Engineer: The target is bacterial ribonuclease Y, possibly just one domain of it: MKRLTNLENIANSFSGVERSYAISAGREIRIFVHPEKIDDLRAFQLAKEMARKIESELKYPGEIKVNVIRETRAVEYAK

The starting binder is an antibody Fv, numbered sequentially along each chain: VH: QVQLQESGAELVRPGASVKLSCKASGYTFTFYEMNWVKQRPGQGLEWIGNIDPYRGDTNYNQKFKDKATLTVDKSSNTAYIQLSSPTSEDSAVYYCTRRDSGALYWGQGTTLTVSA VL: DIQLTQSPALMSASPGEKVTMTCSASSSVYRFYWYQQKPRSSPKPWIYLASNLQSGVPARFSGSGSGTSYSLTISSMEAEDAATYYCQQWSSDLETFGGGTKLELK

Predicted starting complex, target first:
Amino acid sequence: MKRLTNLENIANSFSGVERSYAISAGREIRIFVHPEKIDDLRAFQLAKEMARKIESELKYPGEIKVNVIRETRAVEYAK
Amino acid sequence: QVQLQESGAELVRPGASVKLSCKASGYTFTFYEMNWVKQRPGQGLEWIGNIDPYRGDTNYNQKFKDKATLTVDKSSNTAYIQLSSPTSEDSAVYYCTRRDSGALYWGQGTTLTVSA
Amino acid sequence: DIQLTQSPALMSASPGEKVTMTCSASSSVYRFYWYQQKPRSSPKPWIYLASNLQSGVPARFSGSGSGTSYSLTISSMEAEDAATYYCQQWSSDLETFGGGTKLELK
């Protein structure tokens, strides 16, 4: 469980990150960014920099998937 | 090694605009928000606001919205806070801070004294 | 804006006493932290994400809570624990500190 918390701490420290979730026993970190602050190019740059920081600060077997997600939702109700 | 080097102590007269600086090193400046925190002598910590160095977007504590202006210079990795129309209530230590992996990195603080 | 209210503002404890201080939020918070500050020093990160000790923090410290109610506990007071403790919450848009709890050695 320290690994999951450490992954989320790393991701949450980056500007533009709204929320992050470590899943698959810490083999994936899913990062939701503010779509108004992070465009597609910046999302790619962010994923690369997060991966580098994870490599430098954590020790782990295999690999960790860094998944940066820009999401805009429109919600309405039918009555 | 992350370092936040703040400008030196300032003594200003009431009403004389002042600009404090925070030079960052040891990390990629545009990936992390820079925050400013005020602490008056013997008082608690007050968050002033932050700035996204990539876009220049700011968020302010409502209390400081008409007092403080946050800017950055990406070419020098430097964040600034400008205080308009300083009064004695603005005399405080001003910290720049940056979050990293669950911790805040704090500058050493800049003491601002506003006196007649 | 989210308000953080720390209680008590000032407290004393003798060596060996259990110390508990609280921080209440005006609405649910996502990211919650504790900092220790001693005179003439910048605040130090102490507890992150409500319950995780920063490296170097003695095991006698613990944090708990969720939603709007959080606490910091020292199982057995030591002289070096005398300090002011601040709670903090933050989101991508806003950060808030509590007013602080000053803990003195009795």
């Amino acid at each position: 469980m320290k690994r999951l918390t450490n992954l989320e701490n790393i991701a949450n420290s980056f500007s533009g990150v709204e929320r992050s979730y470590a899943i698959s026993a810490g083999r994936e970190i899913r990062i939701f960014v503010h779509p108004e602050k992070i465009d597609d190019l910046r999302a790619f740059q962010l994923a690369k920099e997060m991966a580098r920081k994870i490599e430098s600060e954590l020790k782990y077997p295999g690999e960790i998937k860094v998944n940066v997600i820009r999401e805009t939702r429109a919600v309405e109700y039918a009555k | 090694q992350v370092q936040l080097q703040e400008s030196g102590a300032e003594l200003v007269r009431p009403g004389a605009s002042v600009k404090l600086s925070c030079k960052a090193s040891g990390y990629t400046f545009t990936f992390y928000e820079m925050n400013w925190v005020k602490q008056r002598p013997g008082q608690g910590l007050e968050w002033i606001g932050n700035i996204d160095p990539y876009r220049g977007d700011t968020n302010y504590n409502q209390k400081f919205k008409d007092k403080a202006t946050l800017t950055v210079d990406k070419s020098s990795n430097t964040a600034y806070i400008q205080l308009s129309s300083p009064t004695s209530e603005d005399s405080a230590v001003y910290y720049c801070t940056r979050r990293d992996s669950g911790a805040l990195y704090w500058g050493q603080g800049t003491t601002l004294t506003v006196s007649a | 804006d989210i308000q953080l209210t720390q209680s008590p503002a000032l407290m004393s404890a003798s060596p060996g006493e259990k110390v508990t201080m609280t921080c209440s939020a005006s609405s649910s918070v996502y990211r919650f932290y504790w900092y220790q500050q001693k005179p003439r020093s910048s605040p130090k990160p102490w507890i992150y994400l409500a319950s995780n000790l920063q490296s170097g923090v003695p095991a006698r410290f613990s944090g708990s809570g969720s939603g709007t109610s959080y606490s910091l506990t020292i199982s057995s007071m030591e002289a070096e624990d005398a300090a002011t403790y601040y709670c903090q919450q933050w989101s991508s848009d806003l950060e808030t500190f509590g007013g602080g709890t000053k803990l003195e050695l009795k």

Where does it sit?

Analyst: The heavy chain covers the target's loop at Phe14 and Ser15 and a helical face running from Arg42 to Glu57. The light chain meets the target's helix bearing Thr5, Asn9 and Asn12, and its strand at Glu18 and Arg19. All structures and mutation effects here are computed predictions, not measurements.

Engineer: Weaker or stronger: the binder with light-chain tryptophan 90 to phenylalanine?

Analyst: Neither, as predicted. In CDR-L3, the tryptophan rests against the target's Asn12. The smaller ring has no lasting contact, while light-chain Leu49 picks up the target's Asn9. The large ring seems dispensable, but the mutation is not kept.

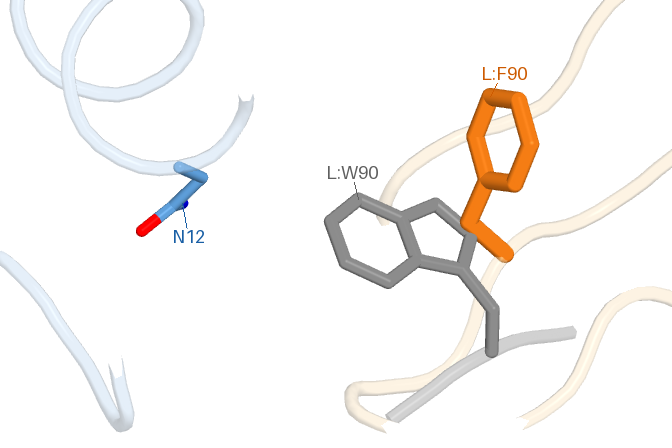
Light-chain tryptophan 90 to phenylalanine near the target's Asn12, with the old side chain gray, the new one orange and the target blue. The close-ups each come from a single predicted structure, whose polar contacts are dashed; some don't hold up in repeat predictions, and the text doesn't count them.

Engineer: Is heavy-chain tyrosine 54 to aspartate likely to make the binder stickier?

Analyst: No, it is predicted to be far less sticky. This CDR-H2 ring lies against the target's Arg42. Aspartate could in principle pair with arginine, but the mutant cannot be placed reliably on the target. The ring's broad surface may matter more than an opposite charge. Tyrosine stays.

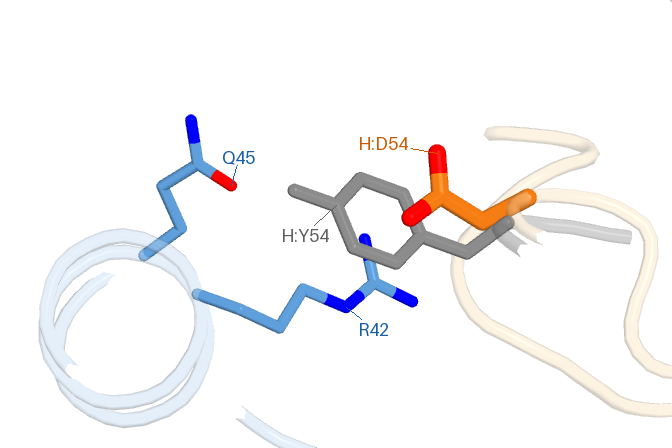
Heavy-chain tyrosine 54 to aspartate, with the target's Arg42 and Gln45.

Engineer: Does light-chain tyrosine 48 to leucine enhance binding?

Analyst: Yes, it enhances predicted binding. This framework tyrosine touches the target's Thr5 and Asn9, whereas leucine makes no consistent contact. The contacts don't explain the gain, though a smaller side chain may leave that helix more room. This becomes the best design so far.

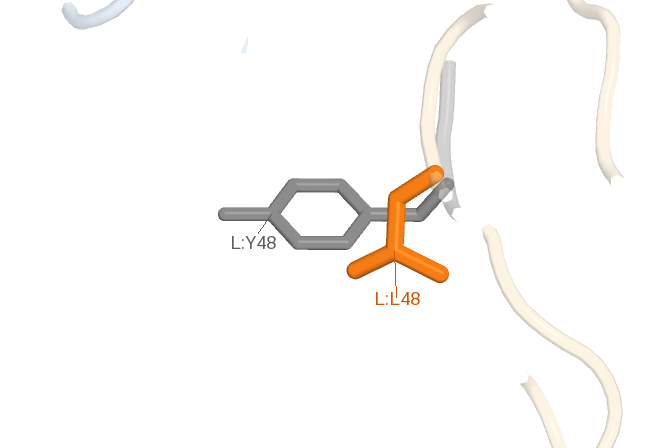
Light-chain tyrosine 48 to leucine, with the old binder laid onto the new pose and no target residue close enough to draw.

Engineer: Briefly: light-chain leucine 49 to asparagine, and binding?

Analyst: It improves in the prediction. Leucine in CDR-L2 leans on the target's Thr5. Asparagine keeps that contact and hydrogen-bonds to the target's Asn9, as light-chain Tyr33 now does too. An amide plausibly suits this polar helix face better than a hydrocarbon. The mutation is carried forward.

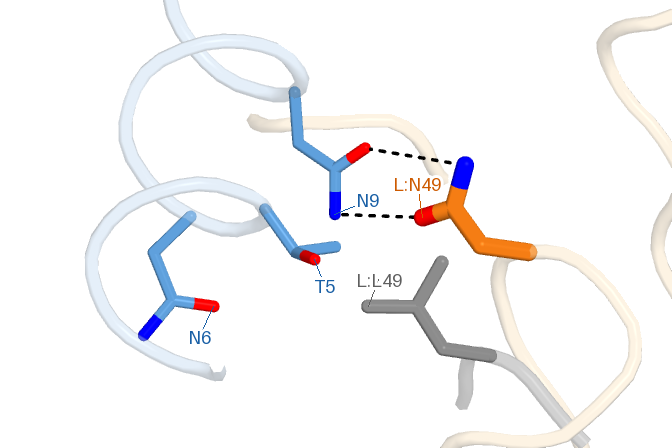
Light-chain leucine 49 to asparagine, with the target's Thr5, Asn6 and Asn9.

Engineer: Is the mutant with light-chain aspartate 93 to glutamate going to bind worse?

Analyst: No, it is expected to bind about equally. The CDR-L3 side chain grows by one carbon and keeps its charge, but neither version holds on to the target. The best design so far is unchanged.

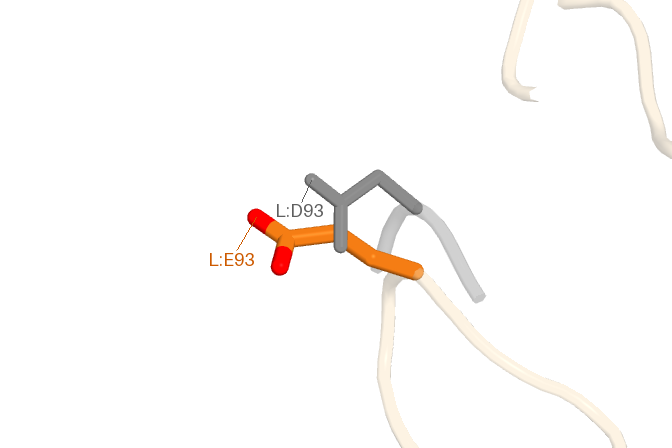
Light-chain aspartate 93 to glutamate, with no target residue near enough to show.

Engineer: Weaker or stronger with heavy-chain aspartate 100 to histidine?

Analyst: Weaker, by prediction. The CDR-H3 aspartate forms a salt bridge with the target's Lys53, while sitting near its similarly charged Glu57. Histidine hydrogen-bonds to that glutamate but gives up the bridge, which appears to be worth more. Aspartate stays.

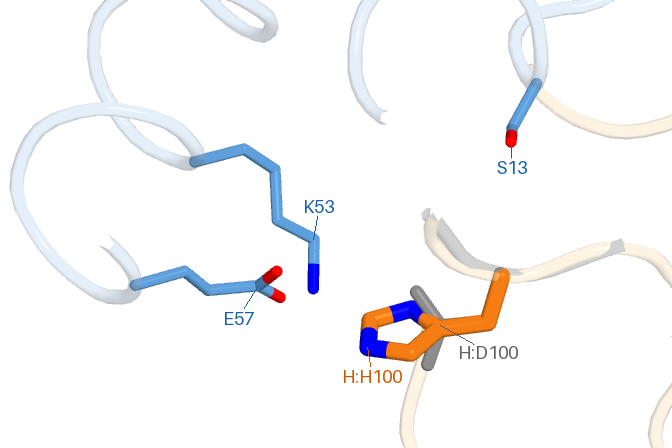
Heavy-chain aspartate 100 to histidine, with the target's Ser13, Lys53 and Glu57.

Engineer: Take heavy-chain glutamate 33 to alanine, light-chain tryptophan 90 to phenylalanine and light-chain aspartate 93 to glutamate together. Likely stickier?

Analyst: Yes, modelled as stickier. In CDR-H1, alanine loses the glutamate's hydrogen bond to the target's Ser15 and only grazes it. Light-chain Phe90 just brushes the target's Asn12. Light-chain Glu93 now hydrogen-bonds to the target's Ser15 and Gly16 backbone, lies against Gly16 and His34, and forms a salt bridge with Lys37.

Elsewhere, heavy-chain Arg55 gains a hydrogen bond to the target's Lys37 backbone and light-chain Tyr30 gains one to its Asn12, while light-chain Tyr33 loses its bond. Perhaps removing one acid beside Ser15 lets another move in. Both light-chain mutations are neutral alone in earlier designs, but the alanine is not tested separately, so no single mutation gets the credit. All three are kept.

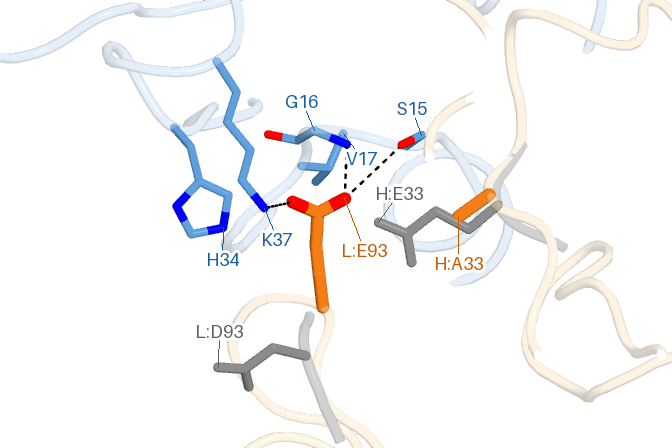
Light-chain aspartate 93 to glutamate and heavy-chain glutamate 33 to alanine, with the target's Ser15, Gly16, His34 and Lys37.

Engineer: Does combining heavy-chain arginine 55 to lysine, light-chain tyrosine 30 to tryptophan and light-chain arginine 31 to leucine enhance binding?

Analyst: No, it greatly reduces predicted binding. In CDR-H2, lysine trades the arginine's hold on the target's Lys37 for a salt bridge with Asp39. In CDR-L1, tryptophan still covers the target's Asn12 and Arg19 but lacks tyrosine's hydrogen bonds to Asn12 and the Ser20 backbone. Leucine touches the target's Asn9 and cannot replace arginine's salt bridge with Glu8. These polar losses may add up, but their shares are unclear. None of the mutations is kept.

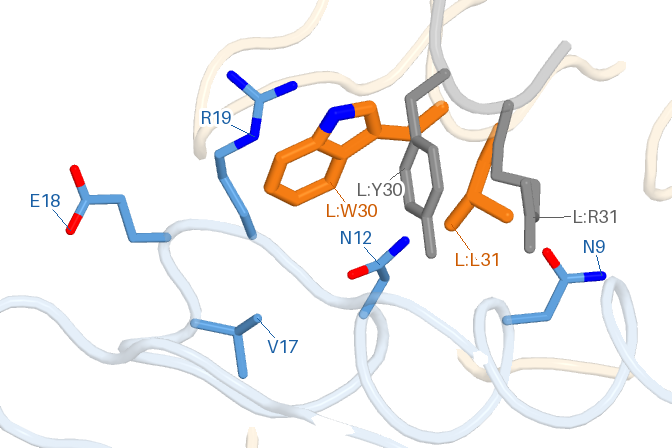
Light-chain tyrosine 30 to tryptophan and arginine 31 to leucine, the old binder laid onto the new pose, with the target's Asn9, Asn12, Glu18 and Arg19.

Engineer: Briefly: light-chain arginine 31 to asparagine, on its own?

Analyst: It impairs computed binding. The short, neutral side chain loses the salt bridge to the target's Glu8 and finds no stable partner. Neighbouring light-chain Tyr30 also lets go of the target's Asn12 and Ser20, suggesting that arginine helps position the loop. Arginine stays.

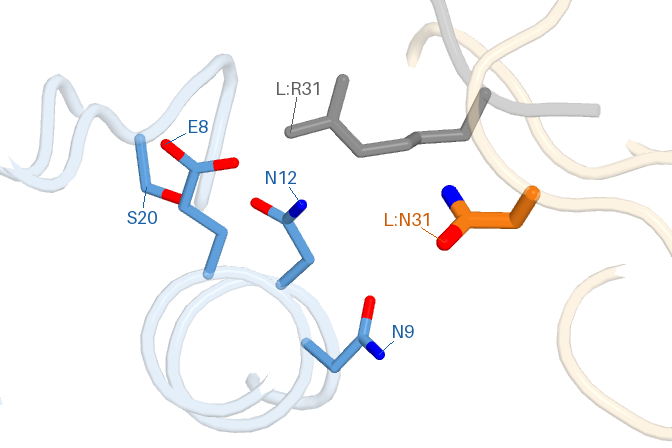
Light-chain arginine 31 to asparagine, with the target's Glu8, Asn9, Asn12 and Ser20.

Engineer: Will a mutant with heavy-chain aspartate 52 to asparagine, heavy-chain tyrosine 54 to leucine and light-chain phenylalanine 90 to tyrosine bind worse?

Analyst: Yes, far worse in the prediction. Beforehand, the CDR-H2 aspartate hydrogen-bonds to the target's Ser15, the tyrosine meets its Arg42, and the phenylalanine hardly reaches its Asn12. The mutant has no dependable pose, so its contacts cannot single out a cause. It is set aside.

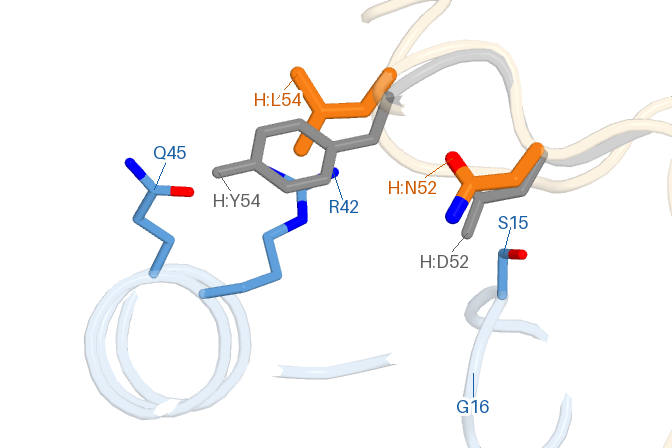
Heavy-chain aspartate 52 to asparagine and tyrosine 54 to leucine, laid onto the earlier design's pose, with the target's Ser15, Gly16, Arg42 and Gln45.

Engineer: Weaker or stronger: heavy-chain phenylalanine 31 to histidine?

Analyst: Much weaker, as modelled. This CDR-H1 ring nestles among the target's Phe14, Arg42, Gln45, Leu46 and Glu49. Histidine retains only Phe14, Glu49 and a backbone hydrogen bond with Ser15. The smaller, more polar ring probably fills the space poorly, and a new salt bridge from heavy-chain Asp52 to the target's Arg42 does not compensate. Phenylalanine stays.

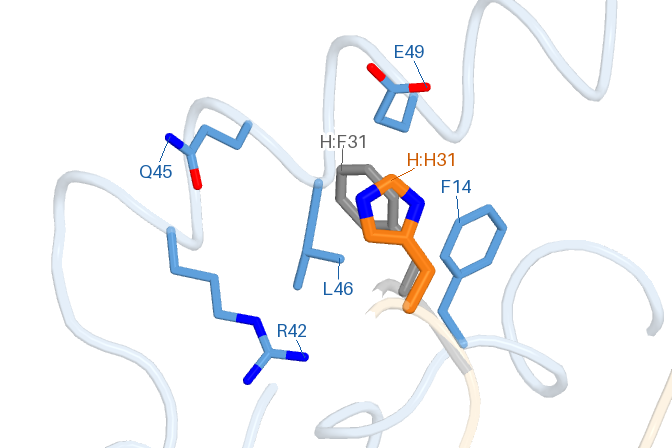
Heavy-chain phenylalanine 31 to histidine, with the target's Phe14, Arg42, Gln45, Leu46 and Glu49.

Engineer: Is heavy-chain tyrosine 32 to arginine likely to make it stickier?

Analyst: No, it is expected to be less sticky. The CDR-H1 tyrosine sits against the target's Ser13 and Phe14. Arginine keeps only Phe14 and brings a positive charge near the target's Lys53. Repulsion and lost packing may outweigh new backbone hydrogen bonds from its neighbours to the target's Ser15. It is not kept.

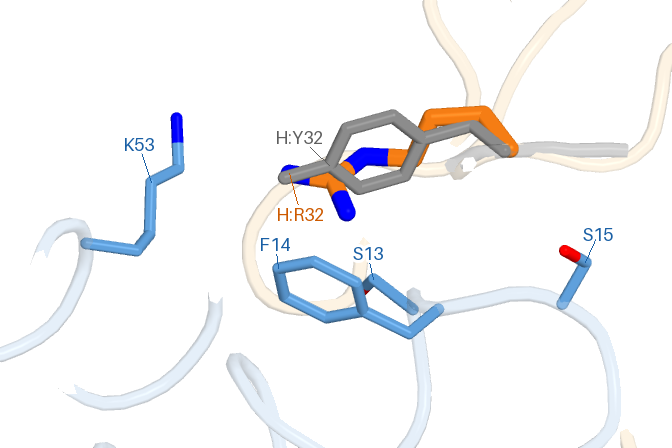
Heavy-chain tyrosine 32 to arginine, with the target's Ser13, Phe14, Ser15 and Lys53.

Engineer: Does heavy-chain phenylalanine 31 to glutamate enhance binding?

Analyst: No, predicted binding falls sharply, and no trustworthy pose emerges. A carboxylate would replace the ring beside the target's hydrophobic Phe14 and Leu46 and acidic Glu49. Together with the histidine mutant, this suggests a need for nonpolar bulk. The best design so far stands.

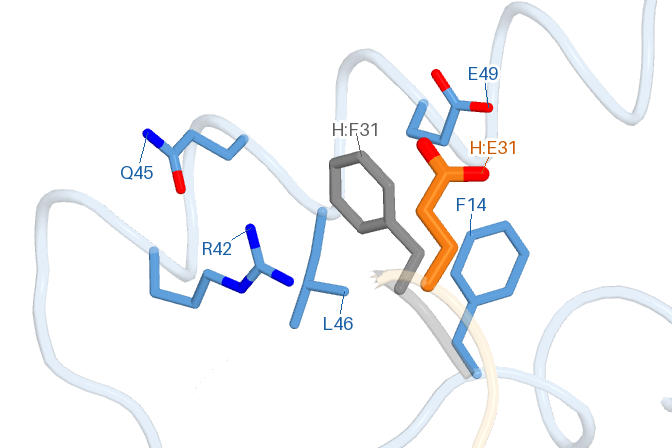
Heavy-chain phenylalanine 31 to glutamate, laid onto the earlier design's pose, with the target's Phe14, Arg42, Leu46 and Glu49.

Engineer: Briefly: heavy-chain aspartate 52 to asparagine alone, and binding?

Analyst: Severely impaired, by prediction. Yet asparagine still touches and hydrogen-bonds to the target's Ser15, so its own contacts don't explain the drop. Heavy-chain Arg55 swaps its bond to the target's Lys37 backbone for a salt bridge with Asp39, and light-chain Glu93 leaves the target's His34. The negative charge may organize these surroundings. This mutation could also suffice to explain the triple mutant containing it. Aspartate stays.

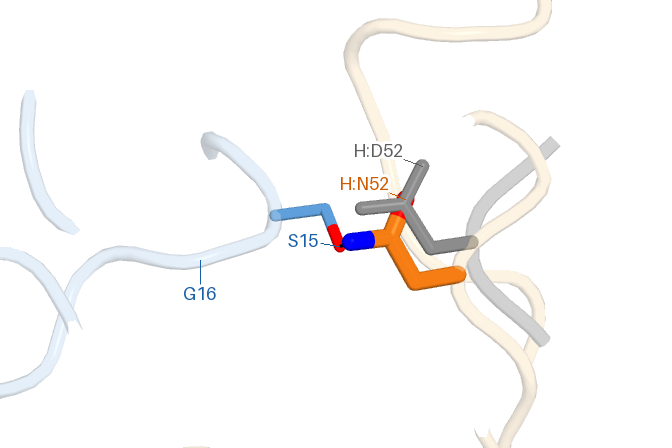
Heavy-chain aspartate 52 to asparagine, with the target's Ser15 and Gly16.

Engineer: Is a mutant with heavy-chain arginine 99 to tyrosine, light-chain tyrosine 30 to tryptophan and light-chain asparagine 52 to threonine going to bind worse?

Analyst: Yes, computed binding is far worse. In CDR-H3, tyrosine meets the target's Ser13 as arginine does. Tryptophan still touches the target's Asn12, but loses Arg19 and the hydrogen bonds to Asn12 and Ser20. In CDR-L2, threonine drops a faint contact with the target's Thr5, and light-chain Asn49 loses its bond to Asn9. Both mutants with this tryptophan fare badly, which makes it suspect, though neither isolates it. These mutations are dropped.

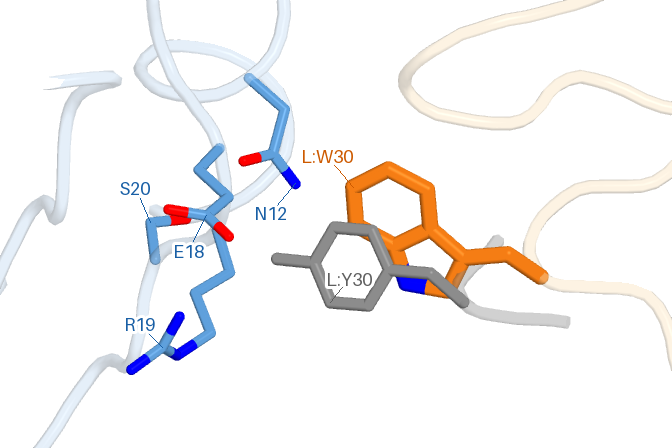
Light-chain tyrosine 30 to tryptophan, with the target's Asn12, Glu18, Arg19 and Ser20.

Engineer: Which design is best overall?

Analyst: The one combining heavy-chain glutamate 33 to alanine with light-chain tyrosine 48 to leucine, leucine 49 to asparagine, tryptophan 90 to phenylalanine and aspartate 93 to glutamate. It has a confidently modelled interface and far better predicted binding than the start: VH: QVQLQESGAELVRPGASVKLSCKASGYTFTFYAMNWVKQRPGQGLEWIGNIDPYRGDTNYNQKFKDKATLTVDKSSNTAYIQLSSPTSEDSAVYYCTRRDSGALYWGQGTTLTVSA VL: DIQLTQSPALMSASPGEKVTMTCSASSSVYRFYWYQQKPRSSPKPWILNASNLQSGVPARFSGSGSGTSYSLTISSMEAEDAATYYCQQFSSELETFGGGTKLELK

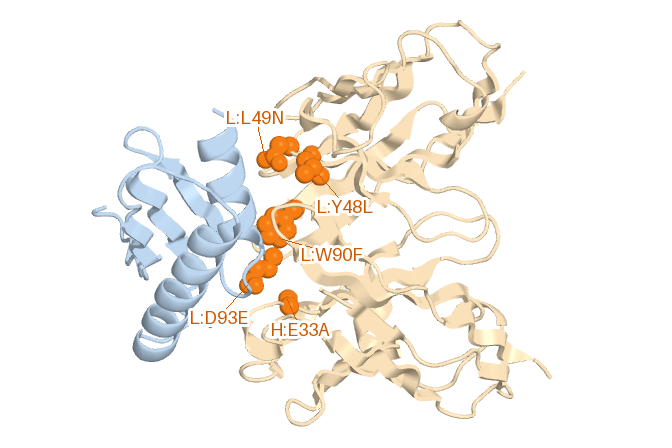
The whole final complex, target pale blue and binder pale orange, with side chains that differ from the start as orange spheres.

Engineer: What does this target want from a binder?

Analyst: On the heavy chain, the predictions favor a nonpolar ring at position 31, between the target's Phe14 and Leu46. They also favor tyrosines at 32 and 54, against its Phe14 and Arg42, and aspartates at 52 and 100, facing its Ser15 and Lys53.

On the light chain, they favor polar partners: Asn49 for the target's Asn9, Arg31 for its Glu8, and probably Tyr30 for its Asn12 and Ser20. Leucine is preferred to tyrosine at 48. Light-chain Glu93 reaches the target's Ser15 and Lys37 when accompanied by heavy-chain Ala33 and light-chain Phe90.

They argue against polar or acidic replacements at heavy-chain 31, aspartate at heavy-chain 54, added positive charge near the target's Lys53, and removing the charge of heavy-chain Asp52, heavy-chain Asp100 or light-chain Arg31.